A two-helix minibinder for a HEAT repeat protein

The target was a HEAT repeat domain-containing protein from the Terrabacteria group, or possibly one domain of it. None of these binders was made or tested, so all structures and binding effects are predictions.

Target sequence: MTVLTRLASQLDRKDERPNIELARELMESNNIAGIQEIIENLAGRNQKIKSDCVKVAYEIGKEKPELICDYAEIFIDLLKSPNNRLVWGAMQVLSTIAEISAITLMKHVHTIKHAVKTGTVITTDKGILTLAKLAAVNEYNHDAIFPFLLGHLNTCRTKEIPQHAESILLAVADDETKVQFLNVLKEREPYMTKPQARRIQKIYSQLKV

Starting binder: SEEERRILLQIATLSGAIAYLERRAARAIGRRSRFDPEAFREQVAFRERIIQSFRERYEALQRASQ

Predicted structure:
């Protein structure tokens, strides 16, 4: 039986609840064939079906990333799509599997960095999280990625700083990177609003500033 | 098999990530940084659950190859 008839777009729904429910059922029943069908439909031409399938994959990845981690290269390829919904949805999926699929994602790390630099809001947010998770896997990945994260934090829009700093904190591993990270936050703090600065104060407290 | 090798690599990657997380936690404690032991345990437990899922899959593949 096909899972396609249960997708939001195929039920004439504009909300994501059918996709979330399908992801739950696929996980609860350990339906590997249904998950494969979801992934296979990412290669089709129907953009609404593809968008639904990316959402289903993200919902699975949030809870049971082991069920979709083998499909990492498909989502990396979707980062190159002209369809922004598929790009930011693919980055959402990648953020859920970054640690498990770190070997694969590191082979394509330049594609992920490019998507961060050129992406829309969600793509950039989830791309920074993905890179931070990769950097948190081991010292080699950390050294390959942390300079990019720091450079991003130093040049990104002020309103992006609190969320991206919270993500990058995952990768702050030693005294040297802690000092570098805190220096960027201190330089950018005078330009923040009061709510933005309050979120940063939580980070200072976690690092005993 | 290729699937078996892939599973072993995934287990090794997650095991290494847990070890790295433990070293970072030890450094945070040594620096007297704030450390949330419950959040740390949850992060480790999540990764261990996934490793166990991969071990079960690996064992099933080995039995099928008998």
């Amino acid at each position: 039986m096909t899972v396609l008839t249960r997708l939001a777009s195929q039920l004439d729904r504009k909300d994501e609840r059918p996709n979330i429910e399908l992801a739950r059922e696929l996980m609860e029943s350990n339906n590997i064939a249904g998950i494969q069908e979801i992934i296979e439909n990412l290669a089709g031409r129907n953009q609404k079906i593809k968008s639904d399938c990316v959402k289903v994959a993200y919902e699975i990845g949030k809870e049971k990333p082991e069920l979709i981690c083998d499909y990492a290269e498909i989502f990396i390829d979707l980062l190159k799509s002209p369809n922004n919904r598929l790009v930011w949805g693919a980055m959402q999926v990648l953020s859920t599997i970054a640690e498990i699929s770190a070997i694969t994602l590191m082979k394509h790390v330049h594609t992920i960095k490019h998507a961060v630099k050129t992406g829309t809001v969600i793509t950039t947010d989830k791309g920074i999280l993905t890179l931070a998770k990769l950097a948190a896997v081991n010292e080699y990945n950390h050294d390959a990625i942390f300079p990019f994260l720091l450079g991003h934090l130093n040049t990104c829009r002020t309103k992006e700083i609190p969320q991206h700093a919270e993500s990058i904190l995952l990768a702050v591993a030693d005294d040297e990177t802690k000092v570098q990270f805190l220096n960027v936050l201190k330089e950018r703090e005078p330009y923040m609003t009061k709510p933005q600065a309050r979120r940063i104060q939580k980070i200072y407290s976690q690092l005993k500033v | 098999s290729e699937e078996e090798r892939r599973i072993l690599l995934q287990i090794a990657t997650l095991s290494g990530a847990i070890a790295y997380l433990e070293r970072r936690a030890a450094r945070a404690i040594g620096r007297r940084s704030r450390f949330d032991p419950e959040a740390f345990r949850e992060q480790v437990a999540f990764r261990e659950r996934i490793i166990q899922s991969f071990r079960e899959r690996y064992e099933a593949l080995q039995r099928a190859s008998q």

The starting design had 66 residues, arranged as two helices joined by a loop. Its first helix ran from the target's D70, past E99 and I100, to the stretch from A136 to E139 and on to A173 and D175. The loop lay near the target's C-terminus, and the second helix came back across the target's P65, E66 and I100. Each round made one replacement in the best design so far, called the parent.

Round 1. A17Q lengthened a side chain in the binder's first helix, where alanine had only grazed the target's V137. The change was predicted to improve binding greatly, and the variant became the parent. The glutamine rested against V137 and formed a hydrogen bond to the target backbone at E99, while several contacts shifted elsewhere. It probably spanned a gap that alanine was too short to fill.

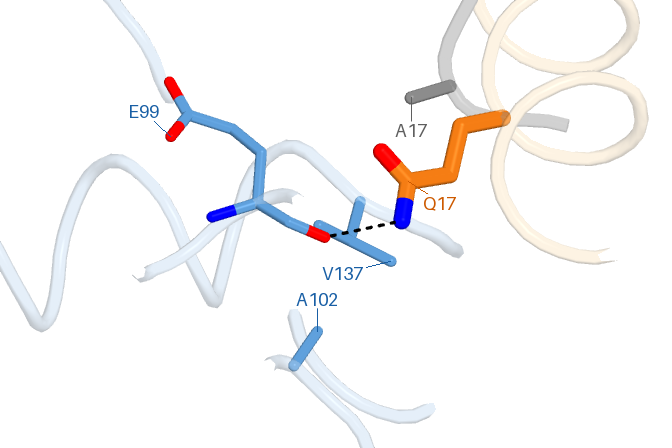
A17Q near E99, A102 and V137, with the old side chain in gray, the new one in orange and target residues in blue. In every panel, a dashed line is a polar contact in that particular model; the description keeps to bonds found in a majority of the models.

Round 2. In the second helix, R49Q replaced an arginine that made a salt bridge with the target's E66 and a hydrogen bond to its backbone at E63. This variant was predicted to bind worse and was set aside. Glutamine found no lasting contact, which suggests that this acidic patch suited arginine's reach and positive charge.

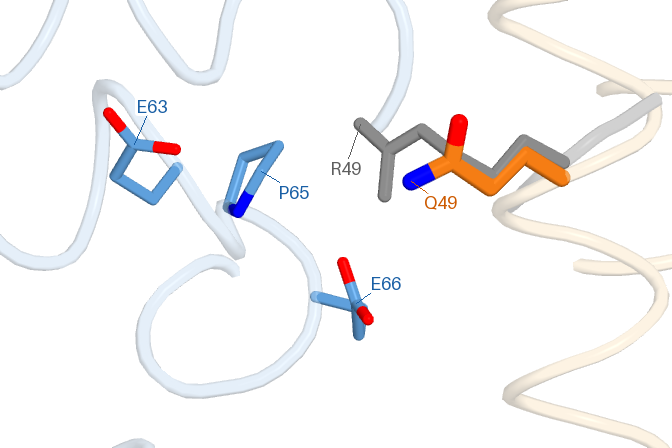
R49Q beside the target's E63, P65 and E66.

Round 3. R31I put a branched hydrophobic residue at the end of the first helix, where the parent's arginine lightly touched the target's D175. Predicted binding hardly moved, so the parent stayed. The isoleucine sat against D175, and the binder's loop picked up contacts with the target's K178 and Q206. These additions at the rim of the interface apparently brought little net benefit.

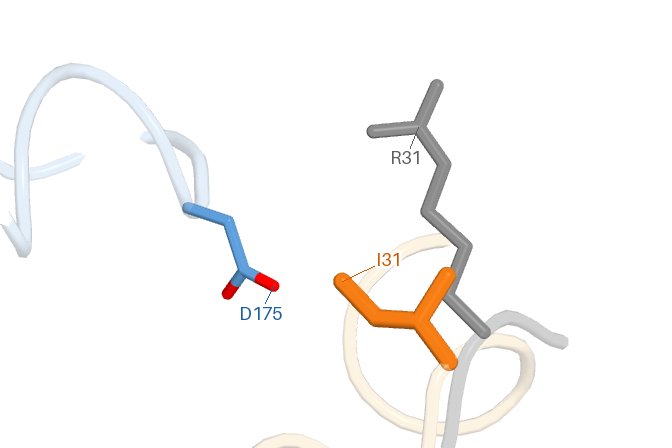
R31I next to the target's D175.

Round 4. The binder's Q10, in the first helix, was hydrogen-bonded to the target's D70, and Q10L exchanged it for a nonpolar residue of similar size. The predicted effect was neutral, and glutamine was kept. Leucine lost the bond and only brushed the target's D70 and I100. Either that bond was worth little, or a small amount of hydrophobic contact made up for it.

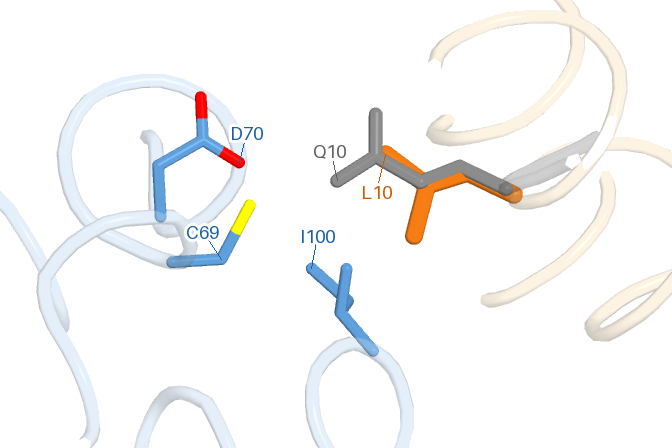
Q10L with the target's C69, D70 and I100.

Round 5. L14Y introduced an aromatic ring on the first helix, in place of a leucine in light contact with the target's E99 and I100. The variant underperformed the parent by a wide margin in silico and was dropped. It could not be placed reliably on the target, so its contacts are unknown. Tyrosine may have been too bulky, since even a residue that makes little contact can have little room to grow.

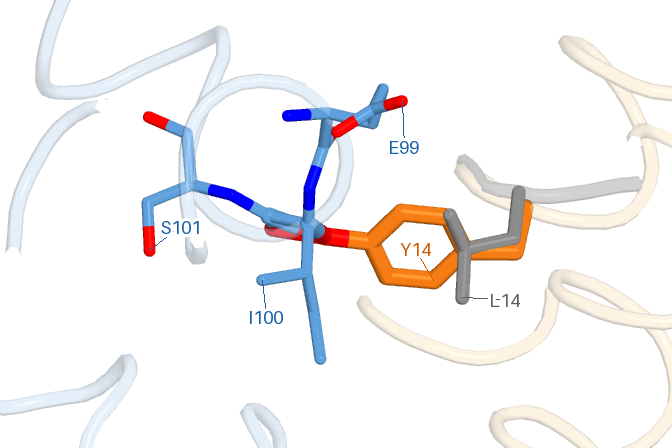
L14Y and the target's E99, I100 and S101.

Round 6. Farther along the same helix, L21K put a positive charge where leucine had skimmed the target's A136. Binding was predicted to be about the same, and the parent was retained. Lysine skimmed A136 too, although the binder's Y20 lost its contact with that residue. Position 21 was probably exposed enough for the charge to stay in water.

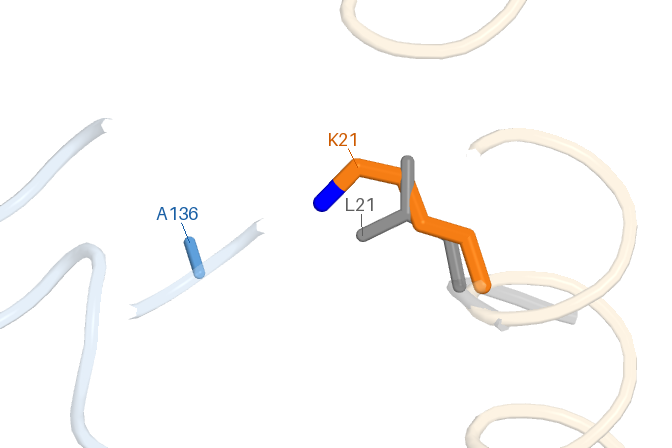
L21K near the target's A136.

Round 7. R24Y replaced a first-helix arginine that lay against the target's A173. The predicted effect was negative, so arginine stayed. Tyrosine also lay against A173, and the contacts alone do not explain the result. In several other models, arginine donated a hydrogen bond to the backbone of this target loop, something a rigid ring might do less readily.

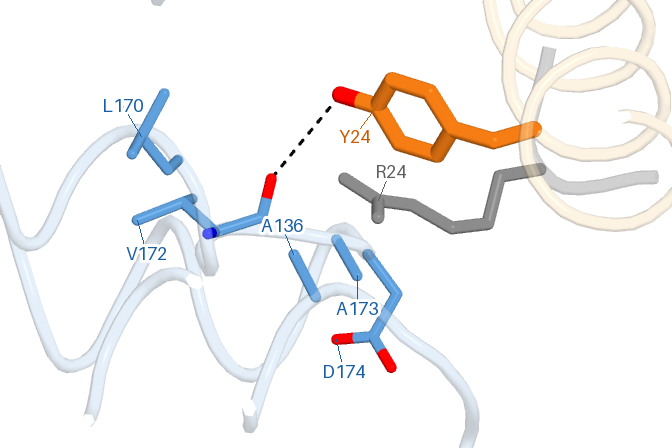
R24Y with the target's A136, L170, V172, A173 and D174.

Round 8. F54A removed a ring from the second helix that had rested on the target's E66 and I100. The replacement was predicted to impair binding and was not carried forward. Alanine made no persistent contact, and among other shifts, the binder's Q10 and R49 lost their hydrogen bonds to the target's D70 and E63, respectively. The large side chain likely both covered target surface and steadied its neighbors.

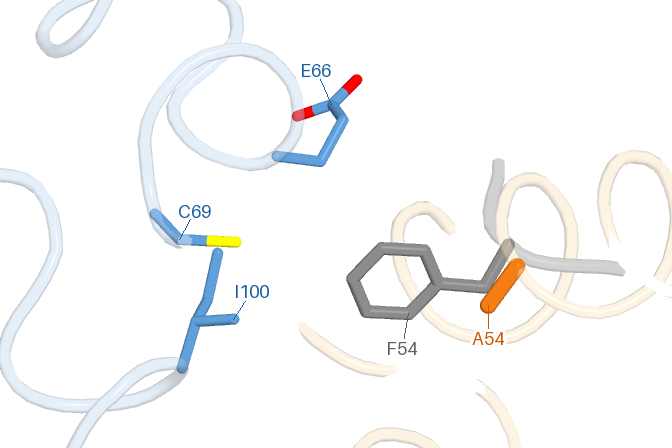
F54A beside the target's E66, C69 and I100.

Round 9. In the first helix, Y20S shortened a tyrosine that stretched across the target's A136, V137, N138 and E139. The variant was predicted to bind far worse and was discarded. Serine kept only a faint touch on V137, and the binder's R24 and R47 no longer nestled against the target's A173 and E99. Both side chains carry a hydroxyl, so the ring's breadth and reach were probably what mattered.

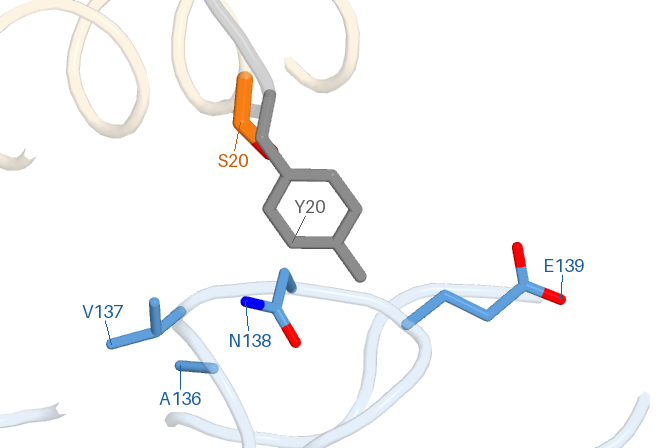
Y20S along the target's A136, V137, N138 and E139.

Round 10. F54K exchanged the second-helix phenylalanine lying over the target's E66 and I100 for lysine. The two designs performed about equally in silico, leaving the parent in place. Lysine ran alongside E66 and hydrogen-bonded to its backbone, while the binder's R57 lost its own bond there. Taken with the alanine result, this suggests that position 54 needed a side chain long enough to reach the target, though not necessarily an aromatic one.

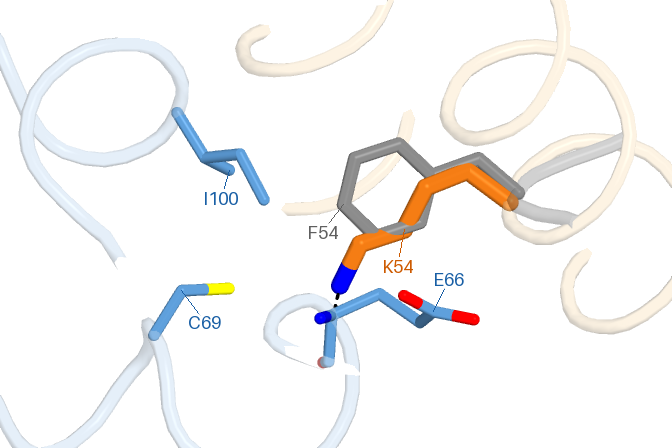
F54K beside the target's E66, C69 and I100.

Round 11. The binder's I50, in the second helix, sat among the target's P65, E66 and I100, and I50R made it long and charged. The predicted effect was strongly negative, and isoleucine was kept. No trustworthy bound arrangement emerged. Despite the acidic residues nearby, arginine plausibly could not fit this snug, largely nonpolar spot without crowding it or burying its charge.

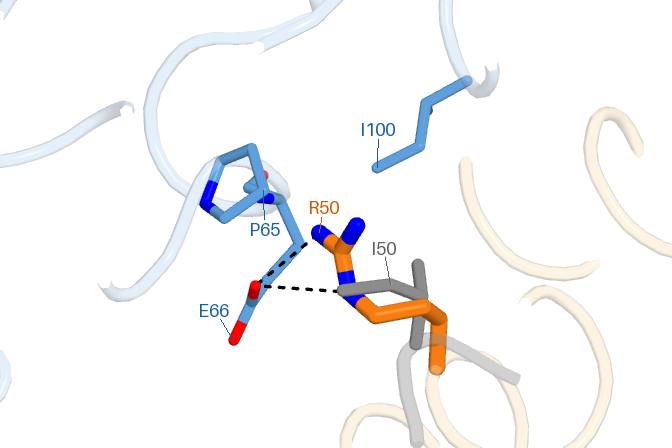
I50R and the target's P65, E66 and I100.

Round 12. In the binder's loop, S33T added a methyl group to a serine that was hydrogen-bonded to the target's D175. Predicted binding was essentially unchanged, and the parent stood. Threonine gave up the bond and made only glancing contact with the target's D175 and K178. An exposed hydrogen bond competes with water, which may be why its loss cost so little.

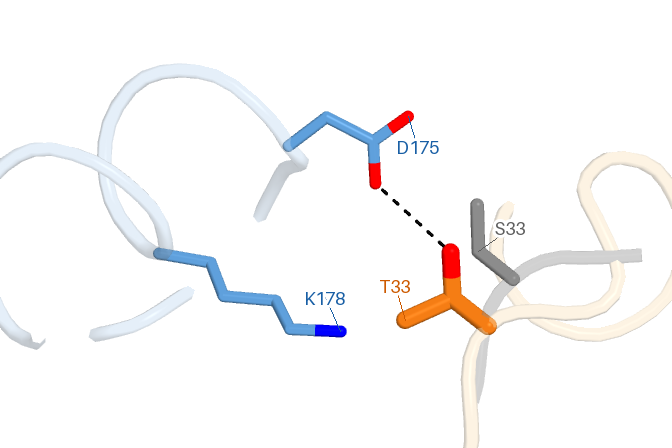
S33T near the target's D175 and K178.

Round 13. Q10Y placed a tyrosine at the first-helix position where glutamine bonded to the target's D70. This variant outperformed the parent in silico and took its place. Tyrosine kept a hydrogen bond to D70 and also settled against the target's C69 and I100. Elsewhere, the binder's L9 met the target's I103, and its R24 bonded to the target backbone at V172. Unlike glutamine or leucine, tyrosine offered both a polar tip and a broad nonpolar face, a likely source of its advantage.

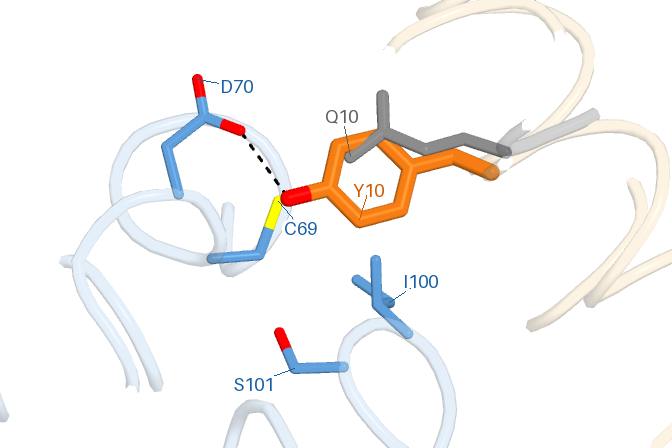
Q10Y with the target's C69, D70, I100 and S101.

Round 14. R34S trimmed a loop arginine that, in the new parent, leaned on the target's V209 and shared a backbone-to-backbone hydrogen bond with it. The variant was predicted to bind about as well and was not adopted. Serine lay against the target's L207 and K208 instead, so the loop seemed able to settle in more than one way. The binder's L9 also lost the target's I103, and its R49 lost the bonds to the target's E63 and E66. Given round 2, the contacts do not explain why this carried no clear penalty.

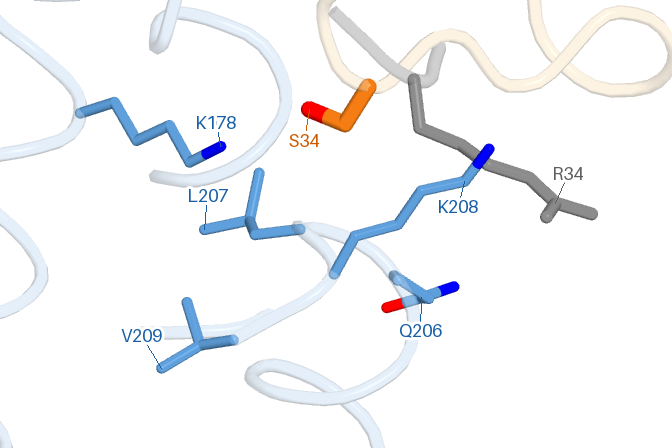
R34S near the target's K178 and Q206 through V209.

Round 15. I50V took a single carbon off the second-helix isoleucine seated among the target's P65, E66 and I100. It made no appreciable difference to predicted binding, and the parent was kept. Valine held on to I100 alone, while the binder's F46 also came into contact with that residue. In contrast to arginine, a slightly smaller hydrophobic side chain appeared to fit, perhaps with F46 taking up the slack.

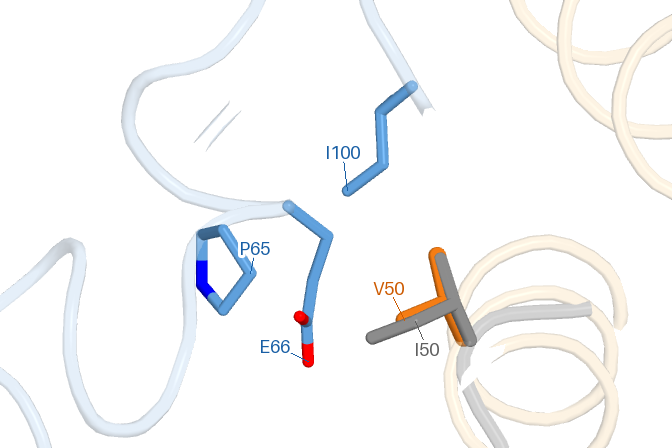
I50V and the target's P65, E66 and I100.

Round 16. At the start of the second helix, P37E replaced a proline that had no stable contact with the target. The predicted effect was negligible, and proline stayed. Glutamate did not engage the target either. Both residues are common in the first turn of a helix, so the fold probably accommodated either one.

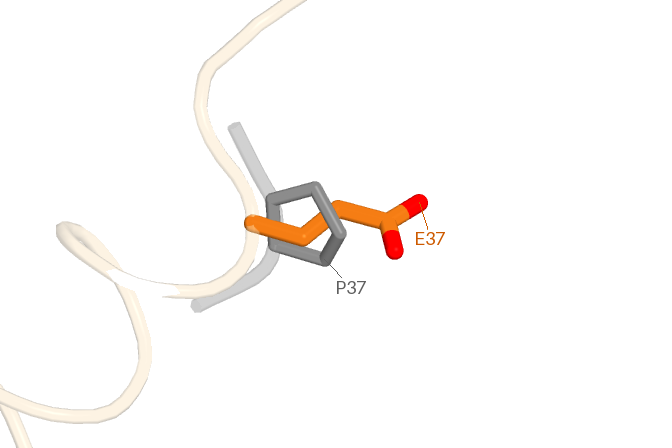
P37E on the binder, with no target residue close enough to be drawn.

The best design overall was the one from round 13, which carried A17Q and Q10Y. It was predicted to bind far better than the start, and its interface was modelled with confidence.

Final binder: SEEERRILLYIATLSGQIAYLERRAARAIGRRSRFDPEAFREQVAFRERIIQSFRERYEALQRASQ

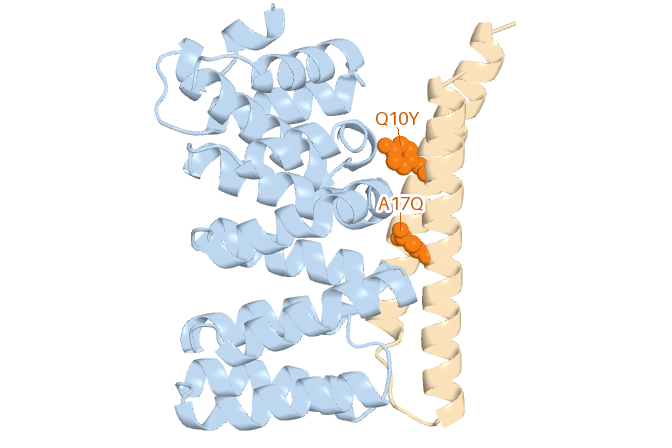
The final complex, with the target in pale blue, the binder in pale orange and the side chains from Q10Y and A17Q as orange spheres.

Taken together, the predictions favored a binder that surrounds the target's I100 with nonpolar side chains and reaches outward to polar partners. On the binder's first helix, that meant a broad ring at position 20 over the target's A136 to E139, a glutamine at 17 to reach the backbone of E99, and a tyrosine at 10 to cover C69 and I100 while bonding to D70. Arginine was preferred to tyrosine at 24. On the second helix, they favored a compact hydrophobic residue at 50, either isoleucine or valine, an arginine at 49 facing the target's E63 and E66, and a side chain at 54 long enough to lie against E66, such as phenylalanine or lysine.

Binder positions 21, 31, 33, 34 and 37 each tolerated the one replacement tried there. The predictions argued most strongly against shrinking the binder's Y20, putting a bulky ring at 14 or placing a long, charged residue at 50.